Editing an antibody against a thioredoxin family protein

The target is a thioredoxin family protein from Anaerolinea thermolimosa: MNVKILGSGCASCKSMYNDVTRIVARNGWEVEVEYIQDLEKILAYGVMATPVLVVDEKVAMLGRRGSSKIERVLREAIKMQIS

The starting antibody Fv, with heavy (HC) and light (LC) chains each numbered sequentially: VH: EVQLQQSGPELVKPGASVKVSCKASGYTLSSVYVYWVKQNHGESLEWIAYIYALDDLKFYNQKFQGKATVTLDKSSSTAFMHLNSLTSEDSAVYYCARSGSNRQFWGQGTLVTVSA VL: QAVVTQESALTTSPGETVTLTCRSSTGAMDEEHYANWVQEKPDHLFSGLIGVQNTRRPGVPARFSGSLTGDKAVLTITGAQTEDEAIYFCALRHNPNYVFGGGTKLTVL

Computed backbone of the complex, before any changes:
């Protein structure tokens, strides 16, 4: 599983990145985590604003949300891989 | 290929401290976990701690809280485990392991012997 | 406080399918009780076999597979080979903790 945070380096973008890394670490998930700041790559996802959470090349969350919602999204993606 | 090189064997007296090093070569420490494991004389294994490298977040087995302290130096790609107040019960082989990107690598082990 | 139980020893023959089990004292297995499988060969040579999500690690032969059923994790070796003679440890995860089983010594005759 690959997890990307699309962000310009803003406070909300860094906050989402930190939430994702802490959630991954606390659960011991072996996933790739990338912080993508290249504007051309970000626009290729068809999004108009950052931050954006992308899971296995699909947009999973637009804008910064609470850490519990991020964890739920990631946990559901992990469940889909197991089943 | 990735290799994990651990520091050499330690012979120490009760009450001393030891610091085991684990240097990774052939990769950058990023989306990876560094695990520390104790192998006892009966060949049983105990998990000591892990570090998630991206945010330097550390998790300890409650049994080893106060005994072990783990750290990561990203600039040298080296993890460390410090064991304090050593007793004969701490005599074991200590391993580091790296997990990430579906891969796992183990160090060669560091023998720690606590002898009066 | 979890205890993880494995068979102490198993014997098989080349070409046979063997299953190793790993059970937690705390109950049923699910996606929050991940099993890691590790092989120890002579002279303390450790290799990771199966990681989180029962994923076979790169370079591990296809005859190795992991699964989770009910109350246990299972490592299956389909068509065992003589080089598979080793000690096999499972480590079960109860976030954030890992608990190792006692290890299974597999003999291939």
């Amino acid at each position: 599983m690959n997890v990307k945070i699309l962000g310009s380096g803003c406070a909300s973008c860094k906050s989402m990145y930190n939430d994702v890394t802490r959630i991954v670490a606390r659960n011991g998930w072996e996933v790739e985590v990338e912080y993508i700041q290249d504007l051309e790559k970000i626009l290729a996802y068809g999004v108009m604003a950052t931050p954006v959470l992308v899971v296995d090349e699909k947009v999973a969350m637009l804008g910064r949300r609470g850490s519990s919602k991020i964890e739920r999204v990631l946990r559901e993606a992990i469940k889909m891989q197991i089943s | 290929e990735v290799q994990l090189q651990q520091s050499g064997p330690e012979l120490v007296k009760p009450g001393a401290s030891v610091k085991v090093s684990c240097k990774a070569s052939g990769y950058t420490l990023s989306s990876v976990y560094v695990y520390w494991v104790k192998q006892n004389h009966g060949e049983s294994l105990e998990w000591i701690a892990y570090i998630y490298a991206l945010d330097d977040l550390k998790f300890y087995n409650q049994k080893f809280q106060g005994k072990a302290t783990v750290t990561l130096d990203k600039s040298s790609s080296t993890a460390f485990m410090h064991l304090n107040s050593l007793t004969s019960e701490d005599s074991a082989v200590y391993y580091c392991a790296r997990s990430g990107s579906n891969r796992q690598f183990w160090g060669q082990g560091t023998l720690v012997t606590v002898s009066a | 406080q979890a205890v993880v139980t494995q068979e102490s020893a198993l014997t098989t023959s080349p070409g046979e399918t063997v299953t190793l089990t790993c059970r937690s004292s705390t109950g049923a297995m699910d996606e929050e009780h991940y099993a890691n499988w590790v092989q120890e060969k002579p002279d303390h040579l450790f290799s990771g076999l199966i990681g989180v999500q029962n994923t076979r690690r790169p370079g591990v032969p296809a005859r190795f597979s992991g699964s989770l059923t009910g109350d246990k994790a299972v490592l299956t070796i389909t068509g065992a080979q003589t080089e598979d003679e080793a000690i096999y440890f499972c480590a079960l995860r109860h976030n954030p903790n890992y608990v190792f089983g006692g290890g299974t010594k597999l003999t291939v005759l």

Nothing here is measured in a lab: every structure and every outcome is a computer prediction.

Q: Would HC Tyr33Phe help or hurt the predicted interaction?

A: Neither, really, so the starting design stays the baseline. This CDR-H1 tyrosine lies against target Ala25, Gly28, Trp29 and Glu30 and hydrogen bonds to the backbone of Val24 and Trp29. Phenylalanine gives up those bonds but keeps the packing, suggesting that the ring matters more than the hydroxyl.

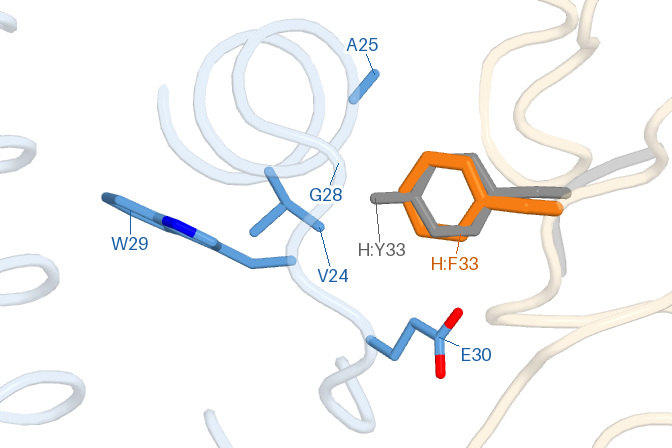
HC Tyr33Phe, with the old side chain gray, the new one orange, and target Val24, Ala25 and Gly28 to Glu30 blue. In every panel, a dashed line is a polar contact in that particular model; a bond that most other predictions lack is treated as absent in the text.

Q: Does the HC Tyr33Ile variant retain less predicted affinity than the baseline?

A: Yes, far less. Isoleucine reaches only target Gly28 and Glu30, and new contacts between HC Ser99 and target Glu30 do not compensate. A short, branched side chain probably cannot cover the surface that a flat ring does.

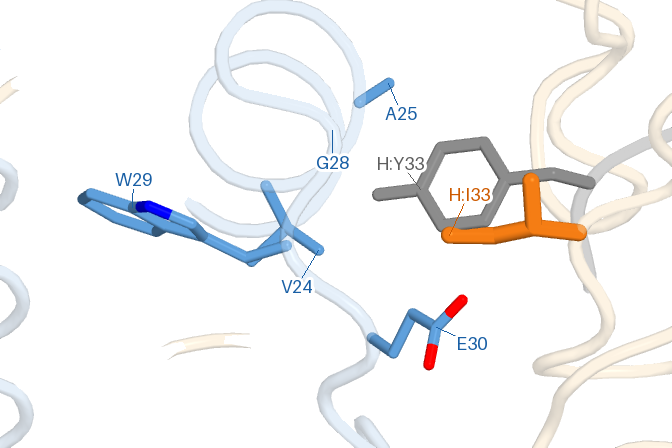
HC Tyr33Ile beside target Val24, Ala25 and Gly28 to Glu30.

Q: If HC Tyr33Trp were the only difference from the baseline, would predicted binding remain the same?

A: No, it would drop sharply. The complex cannot be modelled reliably, so the new contacts are unknown. The larger indole may fit poorly where the target's helix runs into a loop.

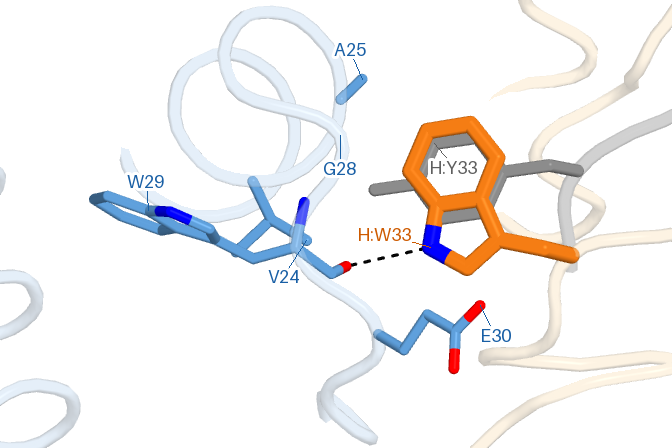
HC Tyr33Trp with target Val24, Ala25 and Gly28 to Glu30.

Q: How does HC Tyr33Leu affect this binder compared with the baseline?

A: It probably underperforms by a wide margin. No dependable binding arrangement emerges, but the result suggests that hydrophobicity alone cannot replace the tyrosine ring.

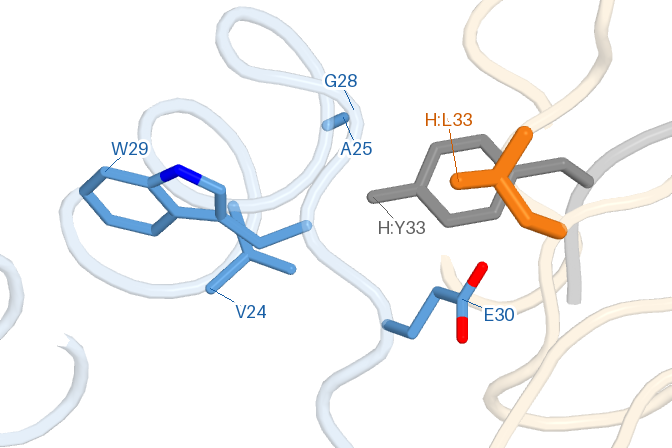
HC Tyr33Leu near target Val24, Ala25 and Gly28 to Glu30.

Q: Would HC Tyr50Asn help or hurt the modelled interaction?

A: Hurt, badly. In the baseline, this CDR-H2 tyrosine hydrogen bonds to the backbone of target Ala25. Asparagine may be too short to do the same, though the variant's placement is too uncertain to tell.

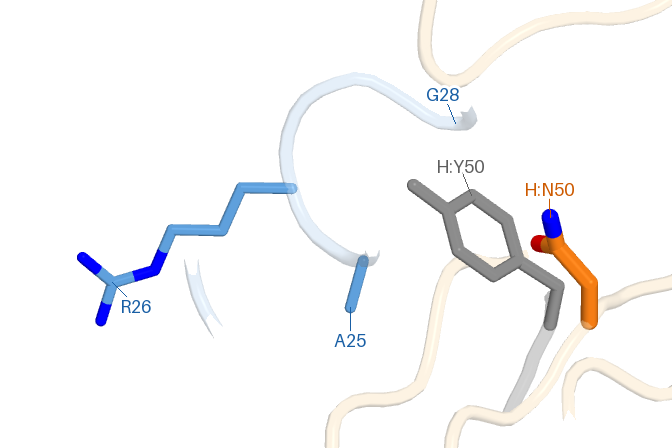
HC Tyr50Asn with target Ala25, Arg26 and Gly28.

Q: Does the HC Tyr50Glu variant retain less computed affinity than the baseline?

A: Yes, much less, again without a trustworthy model of the complex. Charged glutamate has no ring and cannot donate a hydrogen bond to a backbone carbonyl, which may make it a poor neighbour for target Ala25.

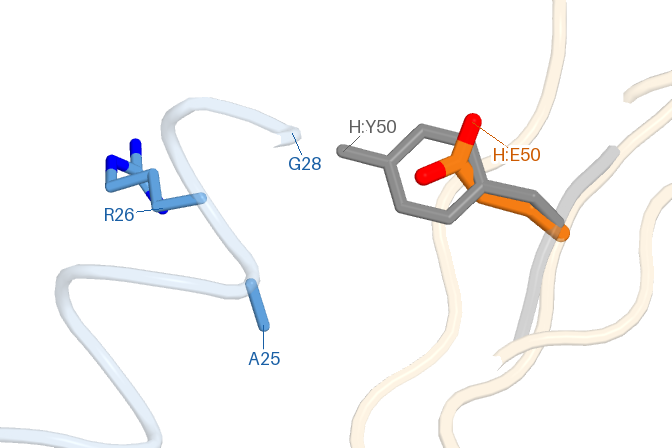
HC Tyr50Glu laid onto the earlier design's pose, with target Ala25, Arg26 and Gly28.

Q: If HC Tyr33Arg and HC Tyr52Pro were the only differences from the baseline, would predicted binding remain the same?

A: No, it would fall steeply. HC Arg33 bonds to the backbone of target Trp29 and Val31 but loses the ring's packing. In CDR-H2, HC Tyr52 covers target Thr21, Val24 and Ala25, whereas proline meets only Ala25. HC Ser31 and HC Leu54 also lose hold of target Val33. Either edit, or both, could be responsible.

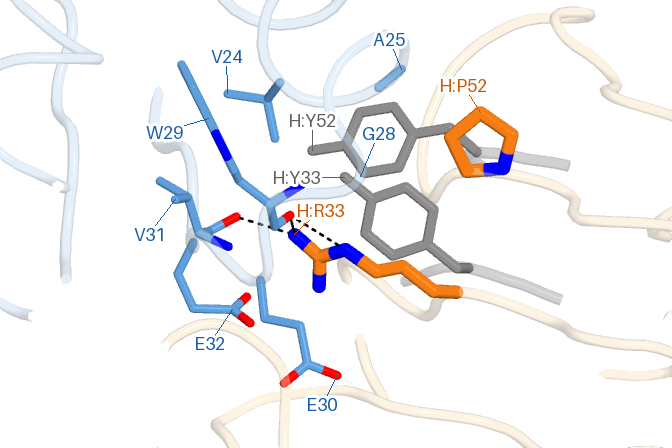
HC Tyr33Arg and HC Tyr52Pro with target Val24, Ala25 and Gly28 to Glu32.

Q: How does the binder with HC Tyr33Trp and HC Tyr50Thr compare with the baseline?

A: It probably falls far short. Tryptophan keeps some of tyrosine's contacts but loses the bond to target Val24, and threonine makes no lasting contact in place of the bond to target Ala25. Since the tryptophan edit is already damaging alone, threonine's share is unclear.

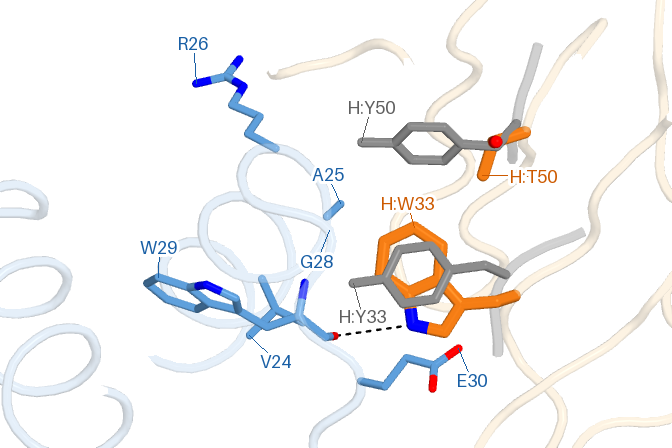
HC Tyr33Trp and HC Tyr50Thr with target Val24 to Arg26 and Gly28 to Glu30.

Q: Would HC Tyr33Leu together with LC Arg93Asp help or hurt the predicted interaction?

A: Hurt, severely. LC Arg93, in CDR-L3, rests against target Asn27 and bonds to the backbone of Arg26 and Asn27. Aspartate would plausibly suit the carbonyls at this helix end poorly. However, there is no reliable structure to check, and the leucine edit causes a large loss by itself.

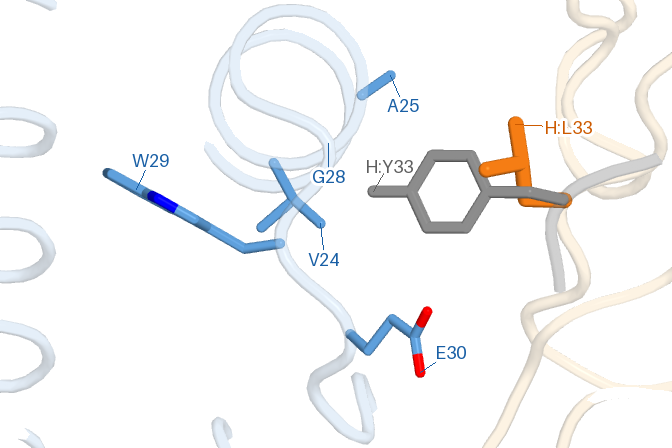
HC Tyr33Leu in this variant, laid onto the earlier design's pose, with target Val24, Ala25 and Gly28 to Glu30.

Q: Does the variant with LC Glu32Asp and LC Gln53Met retain less predicted affinity than the baseline?

A: No, it holds more, and both edits enter the baseline. In CDR-L1, aspartate preserves the salt bridge to target Arg75 and adds packing against Lys79. In CDR-L2, glutamine touches target Ile78 and Ile82 and bonds to Gln81, while methionine settles against Trp29, Glu30, Val31 and Ile78. LC His33 also gains contacts with target Trp29. A flexible, nonpolar side chain may suit this largely hydrophobic patch, but neither edit is tested alone.

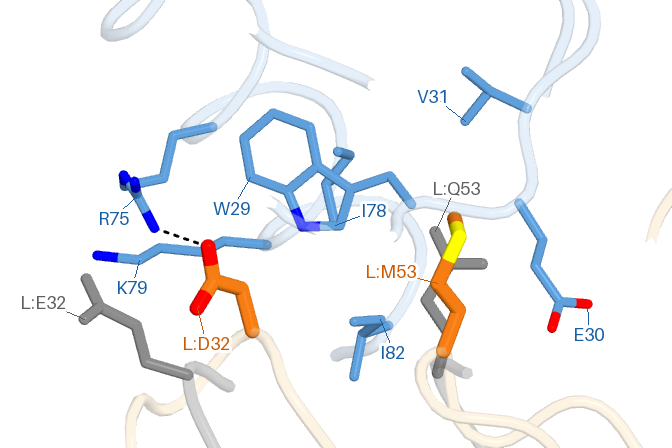
LC Gln53Met and LC Glu32Asp with target Trp29 to Val31, Arg75, Ile78, Lys79 and Ile82.

Q: If HC Phe59Tyr were the only difference from the new baseline, would computed binding remain the same?

A: No, it would decrease. Either ring at this CDR-H2 position sits against target Ala25 and Arg26. Elsewhere, LC His33 loses packing with target Asn27 and LC Val52 gains it with target Glu30. These contacts do not clearly explain the loss.

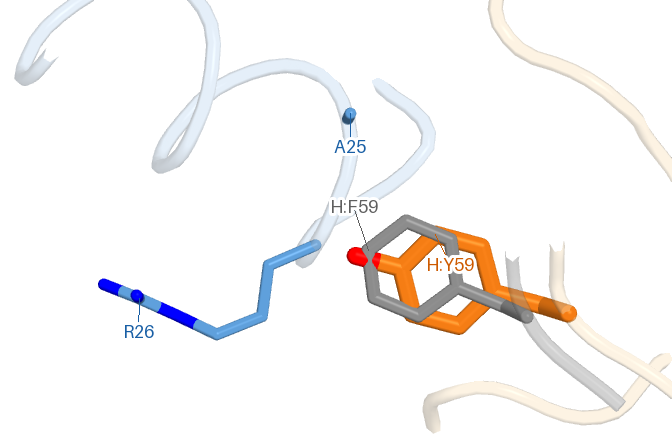
HC Phe59Tyr beside target Ala25 and Arg26.

Q: How does HC Leu57Tyr affect the binder relative to the baseline?

A: It probably underperforms. Tyrosine keeps this CDR-H2 leucine's contacts with target Arg22 and Ala25 and adds Arg26, but HC Phe59 comes away from target Ala25 and Arg26. The bigger side chain may crowd out its neighbour, a cost that a new salt bridge from HC Asp55 to target Arg22 apparently cannot repay.

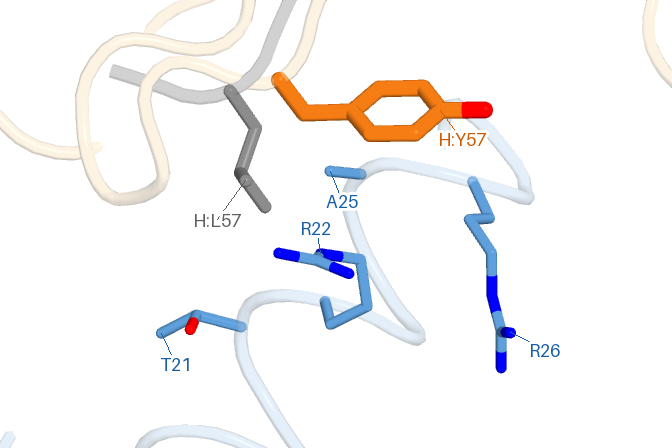
HC Leu57Tyr with target Thr21, Arg22, Ala25 and Arg26.

Q: Would HC Asp55Ile help or hurt the modelled interaction?

A: Help, and the edit joins the baseline. This CDR-H2 position trades a hydrogen bond to target Thr21 for packing against Thr21 and Arg22, although HC Leu54 and HC Leu57 give up some contact. Isoleucine probably suits the threonine's methyl group and the arginine's hydrocarbon stem, and it avoids the cost of partly burying a charge.

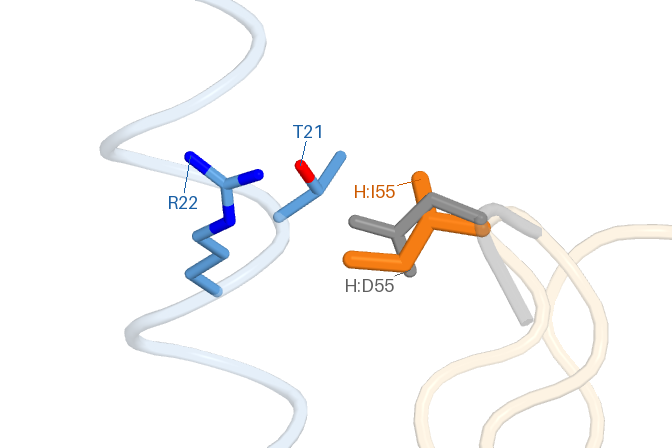
HC Asp55Ile beside target Thr21 and Arg22.

Q: Does the variant with HC Tyr50Ser and HC Phe59Ile retain less predicted affinity than this baseline?

A: Yes, far less. Serine loses the bond to target Ala25, and isoleucine only grazes that residue, where phenylalanine covers both it and Arg26. Removing both rings probably leaves this helix poorly covered, though their effects cannot be separated.

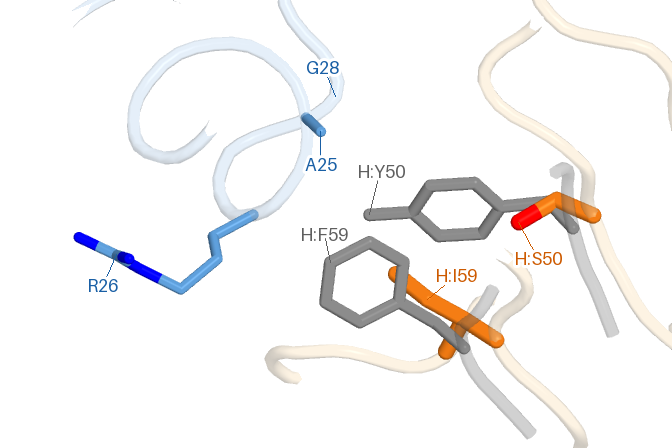
HC Phe59Ile and HC Tyr50Ser with target Ala25, Arg26 and Gly28.

Q: If HC Tyr52Ser were the only difference from the baseline, would expected binding remain the same?

A: No, it would decrease greatly. Tyrosine spans target Thr21, Val24 and Ala25, while serine hardly reaches Ala25. More distant contacts go too, including a salt bridge from LC Asp30 to target Arg75, so the ring may help seat the whole antibody.

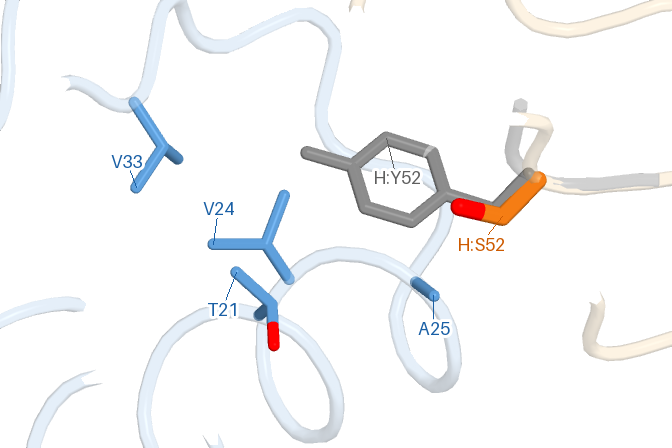
HC Tyr52Ser with target Thr21, Val24, Ala25 and Val33.

Q: How does the binder with HC Ser31Val compare with the baseline?

A: It probably matches it, and the edit is not kept. This CDR-H1 serine touches target Glu32 and bonds to the backbone of Val33, whereas valine has no consistent partner. The serine's contacts seem to add little.

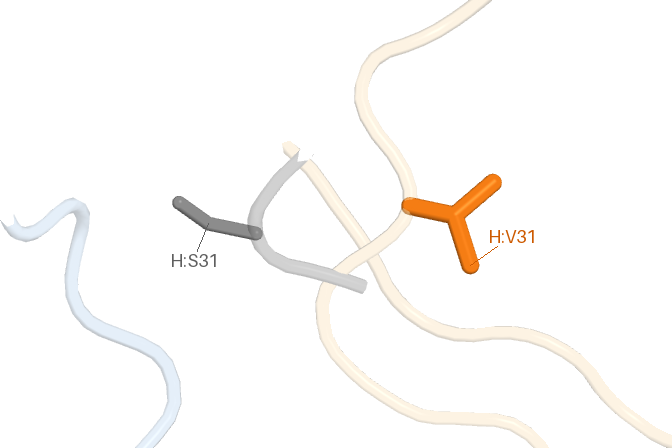
HC Ser31Val, with the old binder laid onto the new pose and no target residue close enough to draw.

The best design overall carries HC Asp55Ile, LC Glu32Asp and LC Gln53Met. It is predicted to be far better than the start, and its interface is modelled with confidence.

Its sequence: VH: EVQLQQSGPELVKPGASVKVSCKASGYTLSSVYVYWVKQNHGESLEWIAYIYALIDLKFYNQKFQGKATVTLDKSSSTAFMHLNSLTSEDSAVYYCARSGSNRQFWGQGTLVTVSA VL: QAVVTQESALTTSPGETVTLTCRSSTGAMDEDHYANWVQEKPDHLFSGLIGVMNTRRPGVPARFSGSLTGDKAVLTITGAQTEDEAIYFCALRHNPNYVFGGGTKLTVL

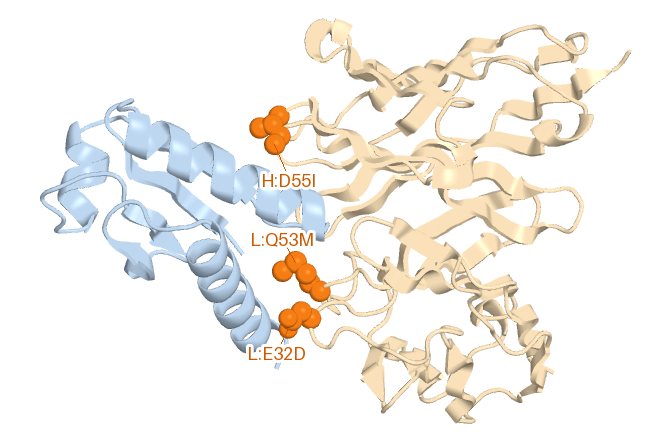
The whole final complex, with the target pale blue, the binder pale orange and the side chains that differ from the start as orange spheres.

So what does this target want? The predictions favor aromatic rings against its helix and loop from Thr21 to Glu30: tyrosine or phenylalanine at HC 33, tyrosine at HC 50 and HC 52, and phenylalanine at HC 59. Beside them, they prefer aliphatic side chains, with isoleucine at HC 55 and leucine at HC 57. HC 31 accepts serine or valine.

On the light chain, they favor LC Asp32 and LC Met53 as a pair, placing an acid by target Arg75 and Lys79 and a nonpolar side chain by target Trp29 and Ile78. LC Arg93 looks worth keeping for its backbone bonds, though it is never edited alone.

The predictions argue against aliphatic or oversized residues at HC 33, smaller polar ones at HC 50 or HC 52, and tyrosine at HC 57 or HC 59. Some hydrogen bonds can be given up at little predicted cost, but every variant that removes an interface ring fares far worse.